The target is subunit B of the aspartyl/glutamyl-tRNA(Asn/Gln) amidotransferase from Lachnospiraceae, and the sequence used may cover just one domain.

Target sequence: MADIFEEAVAICNKPKKVSNWLMVETMRLLKEHNMDVSDITFSAKNLAALVNLTEAGTINSSVAKEVFEKVFSDDIDPESYVKEHGLGQVNDESALRQTIEEIVAANPQSVEDYHNGKEKAIGFLVGQTMKAMKGKANPGLVNSMLKEILSK

The site is mostly helical, with adjoining loops. It includes a polar stretch around target N60 to S62 and a mixed hydrophobic and charged surface from Q109 to N143. The binder is a 90-residue minibinder with three helices.

Starting binder: SHPSPAEQAARLERRRRAALRFAKRVKRRYRRERRRLRAEGSEDAKREVAAINGHLEYLSDYQAKLEAGDTEIVNTVESYLDVVEELLDL

All structures here are models, and every reported change in binding comes from calculation, not experiment. Each round mutates the template, meaning the best design so far.

Problem: In round 1, what do E86Y and D89S do to the starting binder's third helix?

Solution: Computed binding goes down, and the starting design remains the template. Binder E86 forms a salt bridge with target K147, while D89 only grazes target K16. The variant cannot be placed reliably, so its contacts are unknown. Removing negative charge near lysines may be costly, but neither mutation is tested alone.

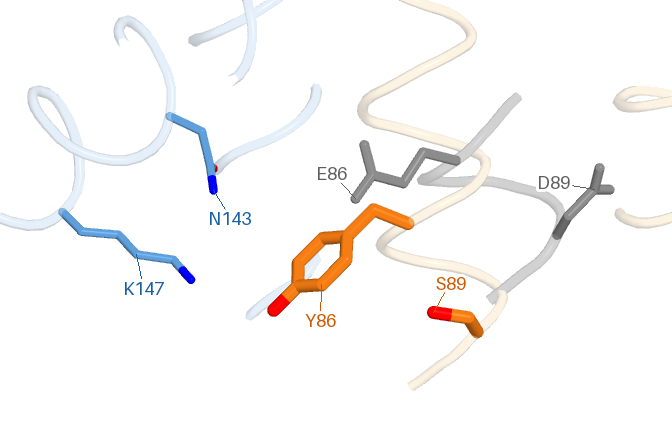
E86Y and D89S are shown near target N143 and K147, with old side chains gray, new ones orange and target residues blue. The close-ups each come from a single predicted structure, whose polar contacts are dashed; the text counts only contacts that most of the models share.

Problem: What happens in round 2, with Y58V in the second helix?

Solution: The modelled interaction gets much stronger, and this variant becomes the template. Binder Y58 lies against target M130 and K131 and hydrogen-bonds to their backbone, whereas valine makes no lasting contact. Elsewhere, binder V83 gains target V126 and binder L90 gains target E119, while binder E78 stops packing against target N60. The bulky ring may have kept the helices from settling well, despite its own contacts.

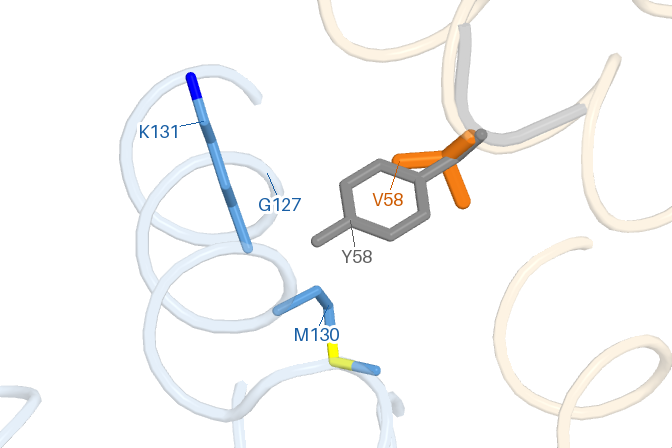
Y58V is shown with target G127, M130 and K131.

Problem: Round 3 replaces two glutamates through E48I and E78Q. How does the binder fare?

Solution: It is predicted to bind more weakly, so the template stays. Binder E48 only brushes target K120, and isoleucine has no stable partner. Binder E78 hydrogen-bonds to target N60 and S62; glutamine rests against them and bonds to S61 instead. Binder L87 gains target G123, and a salt bridge from binder R11 to target E69 disappears. Glutamate may suit the polar stretch better, though either mutation could be responsible.

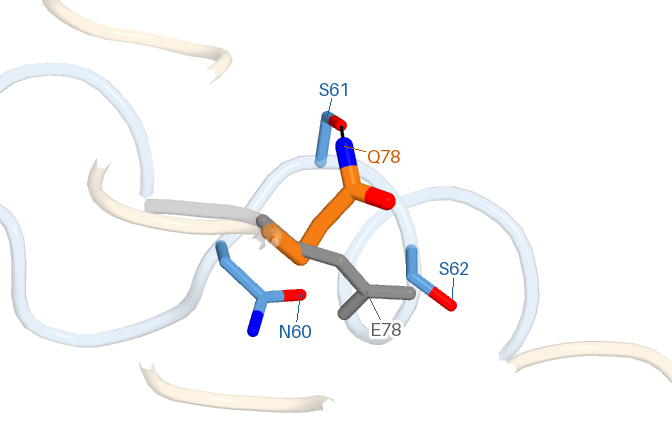
E78Q is shown with target N60, S61 and S62.

Problem: What follows from Y62N and D82T in round 4?

Solution: Computed binding drops sharply, and both are discarded. Binder Y62 lightly touches target M130, while binder D82 hydrogen-bonds to both the side chain and backbone of target S61. The variant has no trustworthy placement. Threonine is uncharged and may be unable to reproduce that grip, but losing the aromatic ring could also matter.

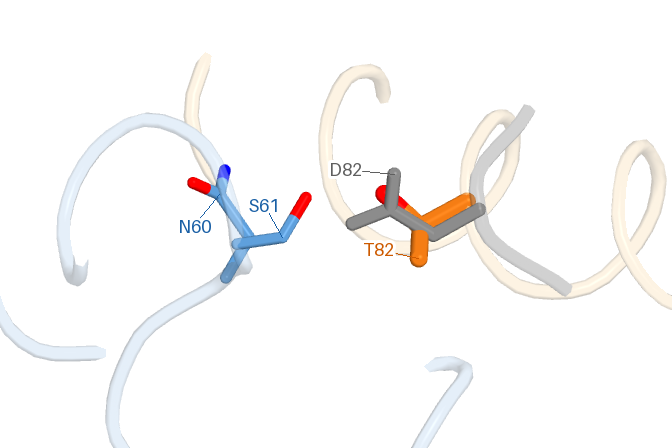
D82T is shown with target N60 and S61.

Problem: Round 5 tries R47Y in the second helix. What is the effect?

Solution: The modelled interaction gets weaker, leaving the template in place. Binder R47 leans on target Q109 and forms a salt bridge with D113, although it also sits near the like-charged K118. Tyrosine holds no steady contact, and the bridge from binder R11 to target E69 is also lost. The pairing with D113 seems worth more than any repulsion from K118 costs.

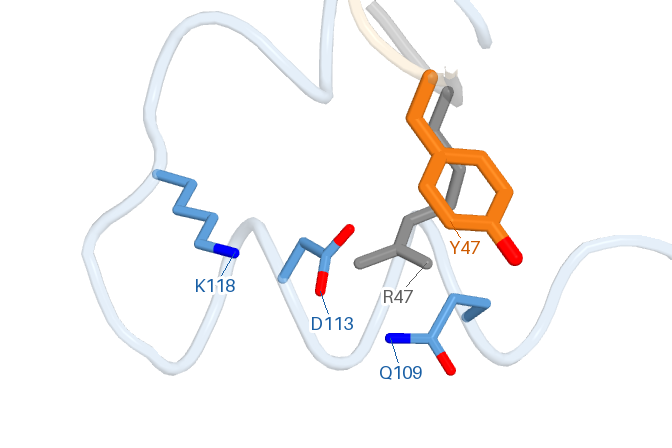
R47Y is shown with target Q109, D113 and K118.

Problem: What comes of pairing G54V with V83I in round 6?

Solution: The design is predicted to bind more tightly, and both mutations enter the template. Binder G54 has no lasting contact, but valine nestles against target F124, G127 and K131. At position 83, isoleucine keeps target N143 and trades V126 for P139. Binder E57 gains packing and a salt bridge with target K131, and binder Y62 hydrogen-bonds to the backbone of target G135.

Filling space with nonpolar side chains plausibly helps, though the credit cannot be divided. The R11 bridge vanishes here too, so its loss is a poor explanation for the earlier setbacks.

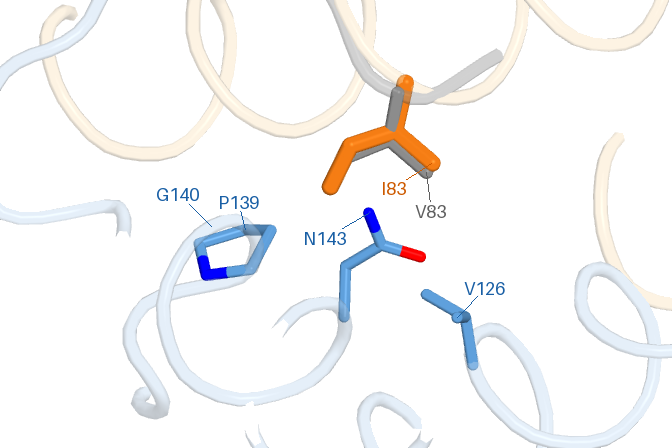
V83I is shown with target V126, P139, G140 and N143.

Problem: How does the binder respond to D44E in round 7?

Solution: Computed binding holds about level, and the template keeps D44. Both acids form a salt bridge with target K118. The longer glutamate also lies against that lysine, with no evident benefit.

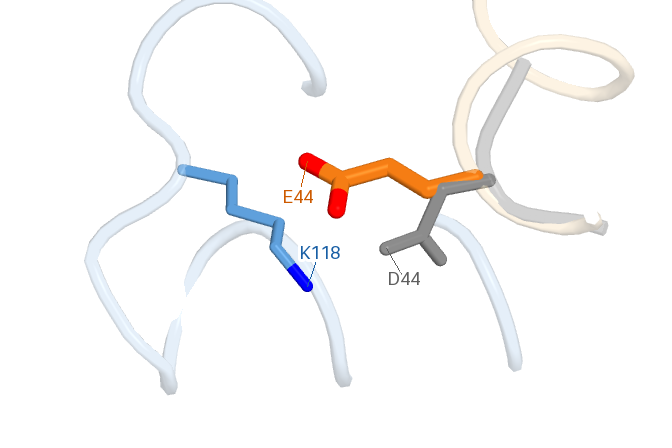
D44E is shown with target K118.

Problem: Round 8 combines A50K and V58L in the second helix. What results?

Solution: The modelled interaction is about as strong as before, and neither is kept. Binder position 50 skims target F124 as either residue. In this template, binder V58 touches target M130, and leucine extends to G127 and K131. Binder L87 gains target G123, but binder H55 and E57 lose their packing against target G123 and K131, respectively. These gains and losses may cancel.

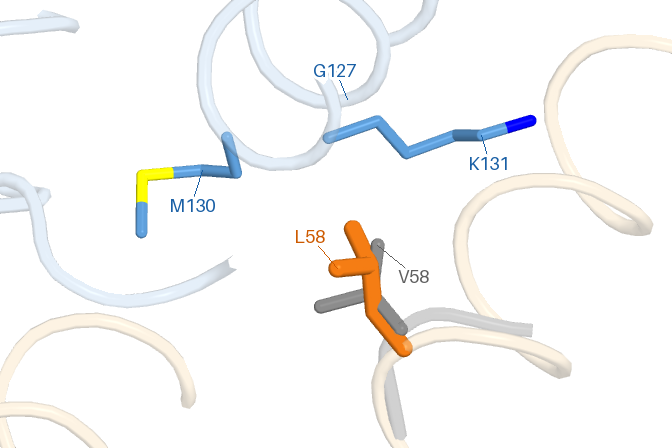
V58L is shown with target G127, M130 and K131.

Problem: What do P3L and A50K do in round 9?

Solution: Predicted binding is essentially unchanged, as is the template. Binder position 3, in the opening loop, has no steady target contact with either side chain. K50 again only grazes target F124, so little changes at the interface.

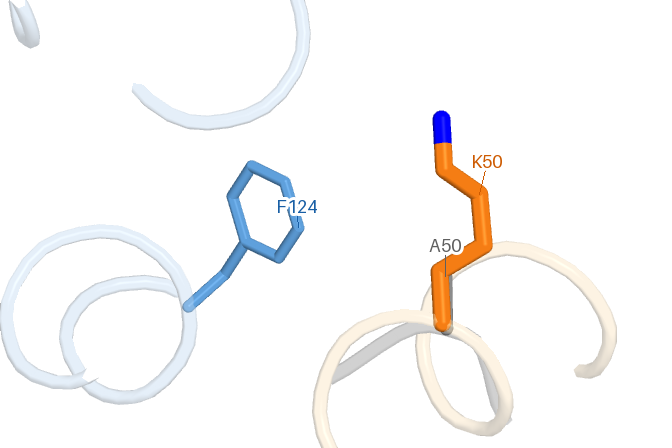
A50K is shown with target F124.

Problem: In round 10, A50K comes with P5E. How does this pair fare?

Solution: Computed binding stays much the same, and the pair is dropped. Binder position 5, in the first helix, engages the target neither as proline nor as glutamate. K50, like alanine, remains at the fringe of target F124.

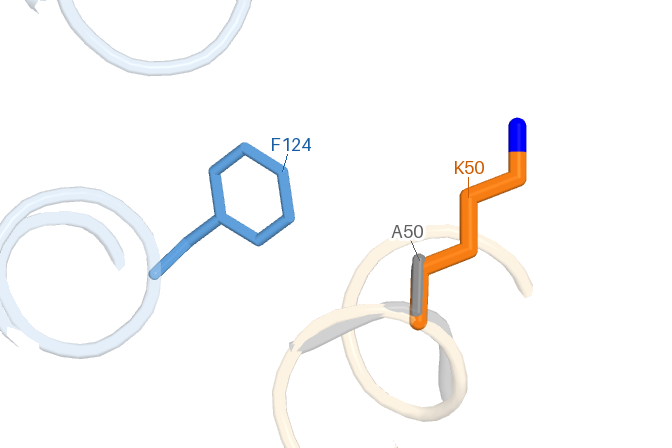
A50K is shown beside target F124.

Problem: What is the effect of E13D, in the first helix, in round 11?

Solution: The modelled interaction hardly changes, so binder E13 stays. The mutation preserves the charge, and neither acid has a stable partner on the target.

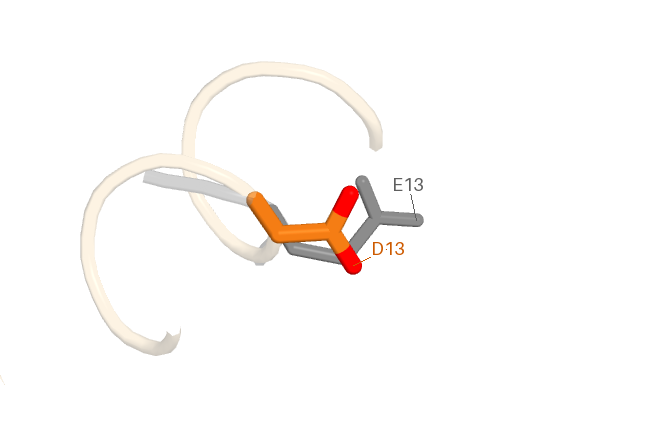
E13D is shown, with no target residue close enough to draw.

Problem: Round 12 applies R47Y to the current template. What happens?

Solution: Computed binding goes down, and arginine is retained. This time binder Y47 rests against target Q109 and hydrogen-bonds to the side chain and backbone of S110, but the salt bridge to D113 is gone. Tyrosine does worse with or without contacts of its own, which suggests that the positive charge matters.

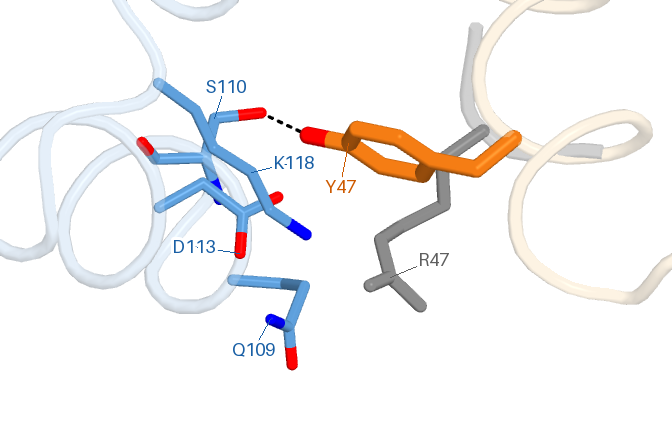
R47Y is shown with target Q109, S110, D113 and K118.

Problem: What does Y80F, in the third helix, do in round 13?

Solution: The variant is predicted to bind about as tightly, and the template keeps Y80. Binder Y80 lies against target V126, M130 and P139. Phenylalanine keeps the latter two, while binder A50 gains contact with target F124. The hydroxyl appears dispensable on this nonpolar patch.

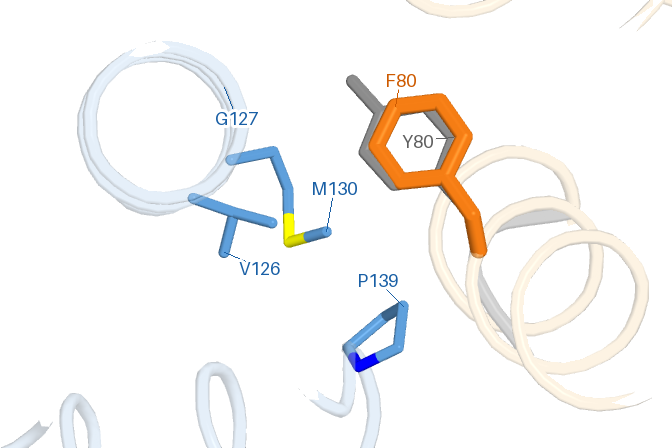
Y80F is shown with target V126, G127, M130 and P139.

Problem: Round 14 introduces E57A and L87P. What follows?

Solution: The modelled interaction weakens, and both are set aside. Binder E57 loses its packing and salt bridge with target K131, and binder position 87 loses target I122. Binder D44 and Y62 also let go of target K118 and G135, despite new packing by binder V58, Y80 and I83. Proline may distort the third helix, but its effect cannot be separated from the lost charge pair.

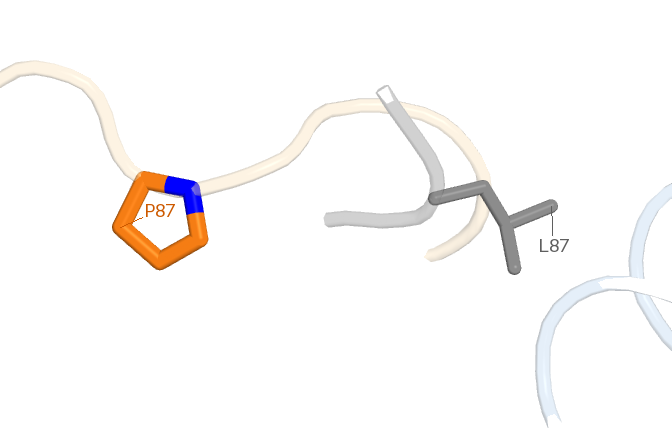
L87P is shown with the old binder laid onto the new pose and no target residue close enough to draw.

Problem: What does A50K do by itself in round 15?

Solution: Computed binding barely moves, and alanine stays. Binder K50 now lies against target F124, which alanine only skims, yet the fuller contact brings no clear gain.

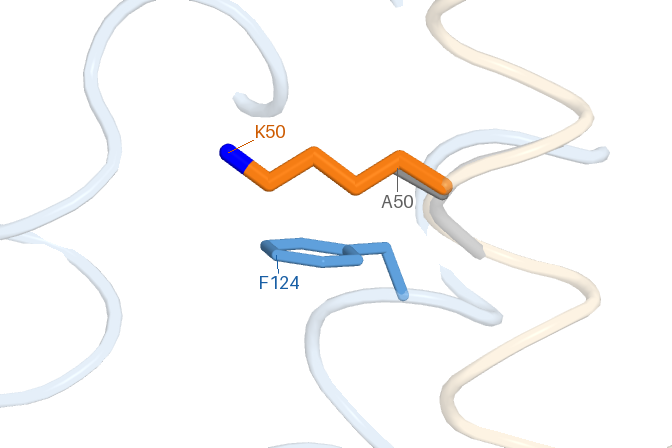
A50K is shown next to target F124.

Problem: How do R34I and A50K fare together in round 16?

Solution: Predicted binding remains about the same, so the template stands. Binder position 34, in the first helix, has no lasting contact before or after. K50 meets target F124 and binder E48 gains a salt bridge with target K120, but these additions seem to count for little.

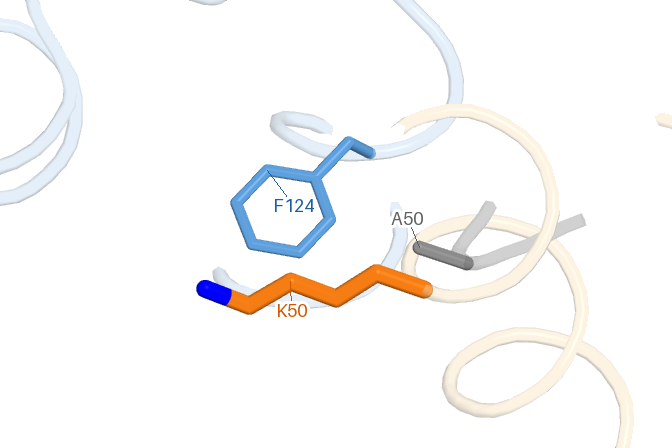
A50K is shown alongside target F124.

Problem: Round 17 brings R15K and D44Q. What is the outcome?

Solution: The modelled interaction is roughly unchanged, and neither is adopted. Binder K15 keeps arginine's hydrogen bond to target S62 and adds a salt bridge with E66. Binder Q44 touches target K118 but lacks aspartate's charge pairing. One bridge may offset the other, or both may be minor.

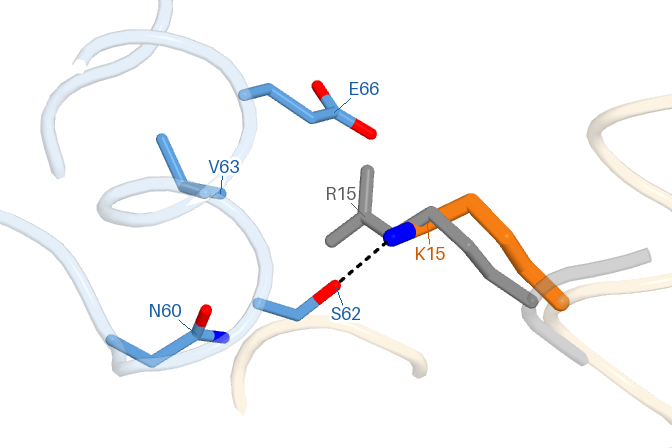
R15K is shown with target N60, S62, V63 and E66.

Problem: What does Y80K do in round 18?

Solution: The variant is predicted to bind far more weakly, and the template keeps Y80. The ring sits against target V126, M130 and P139, whereas the lysine variant cannot be placed reliably. Since phenylalanine is tolerated, the likely trouble is replacing a broad nonpolar surface with a charged chain.

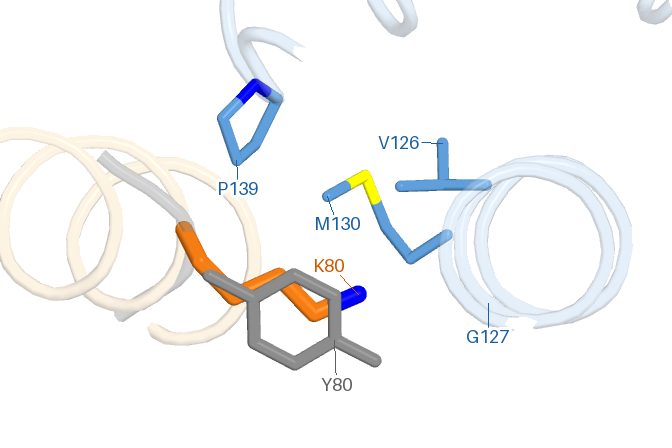
Y80K is shown with target V126, G127, M130 and P139, with the variant laid onto the earlier design's pose.

The best design is the round 6 template, carrying G54V, Y58V and V83I. It is predicted to bind far more tightly than the start, with a confidently modelled interface.

Final binder: SHPSPAEQAARLERRRRAALRFAKRVKRRYRRERRRLRAEGSEDAKREVAAINVHLEVLSDYQAKLEAGDTEIVNTVESYLDIVEELLDL

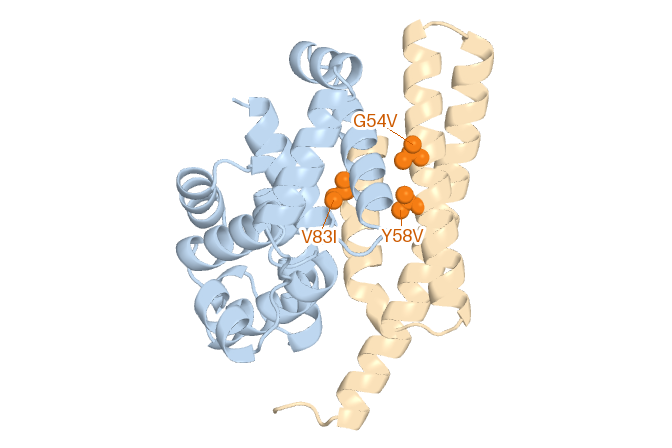
The whole final complex is shown with the target pale blue, the binder pale orange and the side chains that differ from the start as orange spheres.

The predictions favor a binder that covers the target's nonpolar patches with its second and third helices. The clearest preferences are valine over tyrosine at binder position 58, beside target M130, an aromatic ring at 80, against target M130 and P139, and arginine over tyrosine at 47, facing target D113. Leucine also appears tolerated at 58. Binder V54 by target F124 and I83 by target P139 are favored as a pair.

Evidence from paired mutations, which is less certain, supports keeping binder E78 and D82 at target N60 to S62, along with E57, Y62, E86 and L87. The changes tried at binder positions 3, 5, 13, 15, 34, 44 and 50 make little computed difference. The models argue against tyrosine at 47 or 58, lysine at 80 and, more tentatively, proline at 87.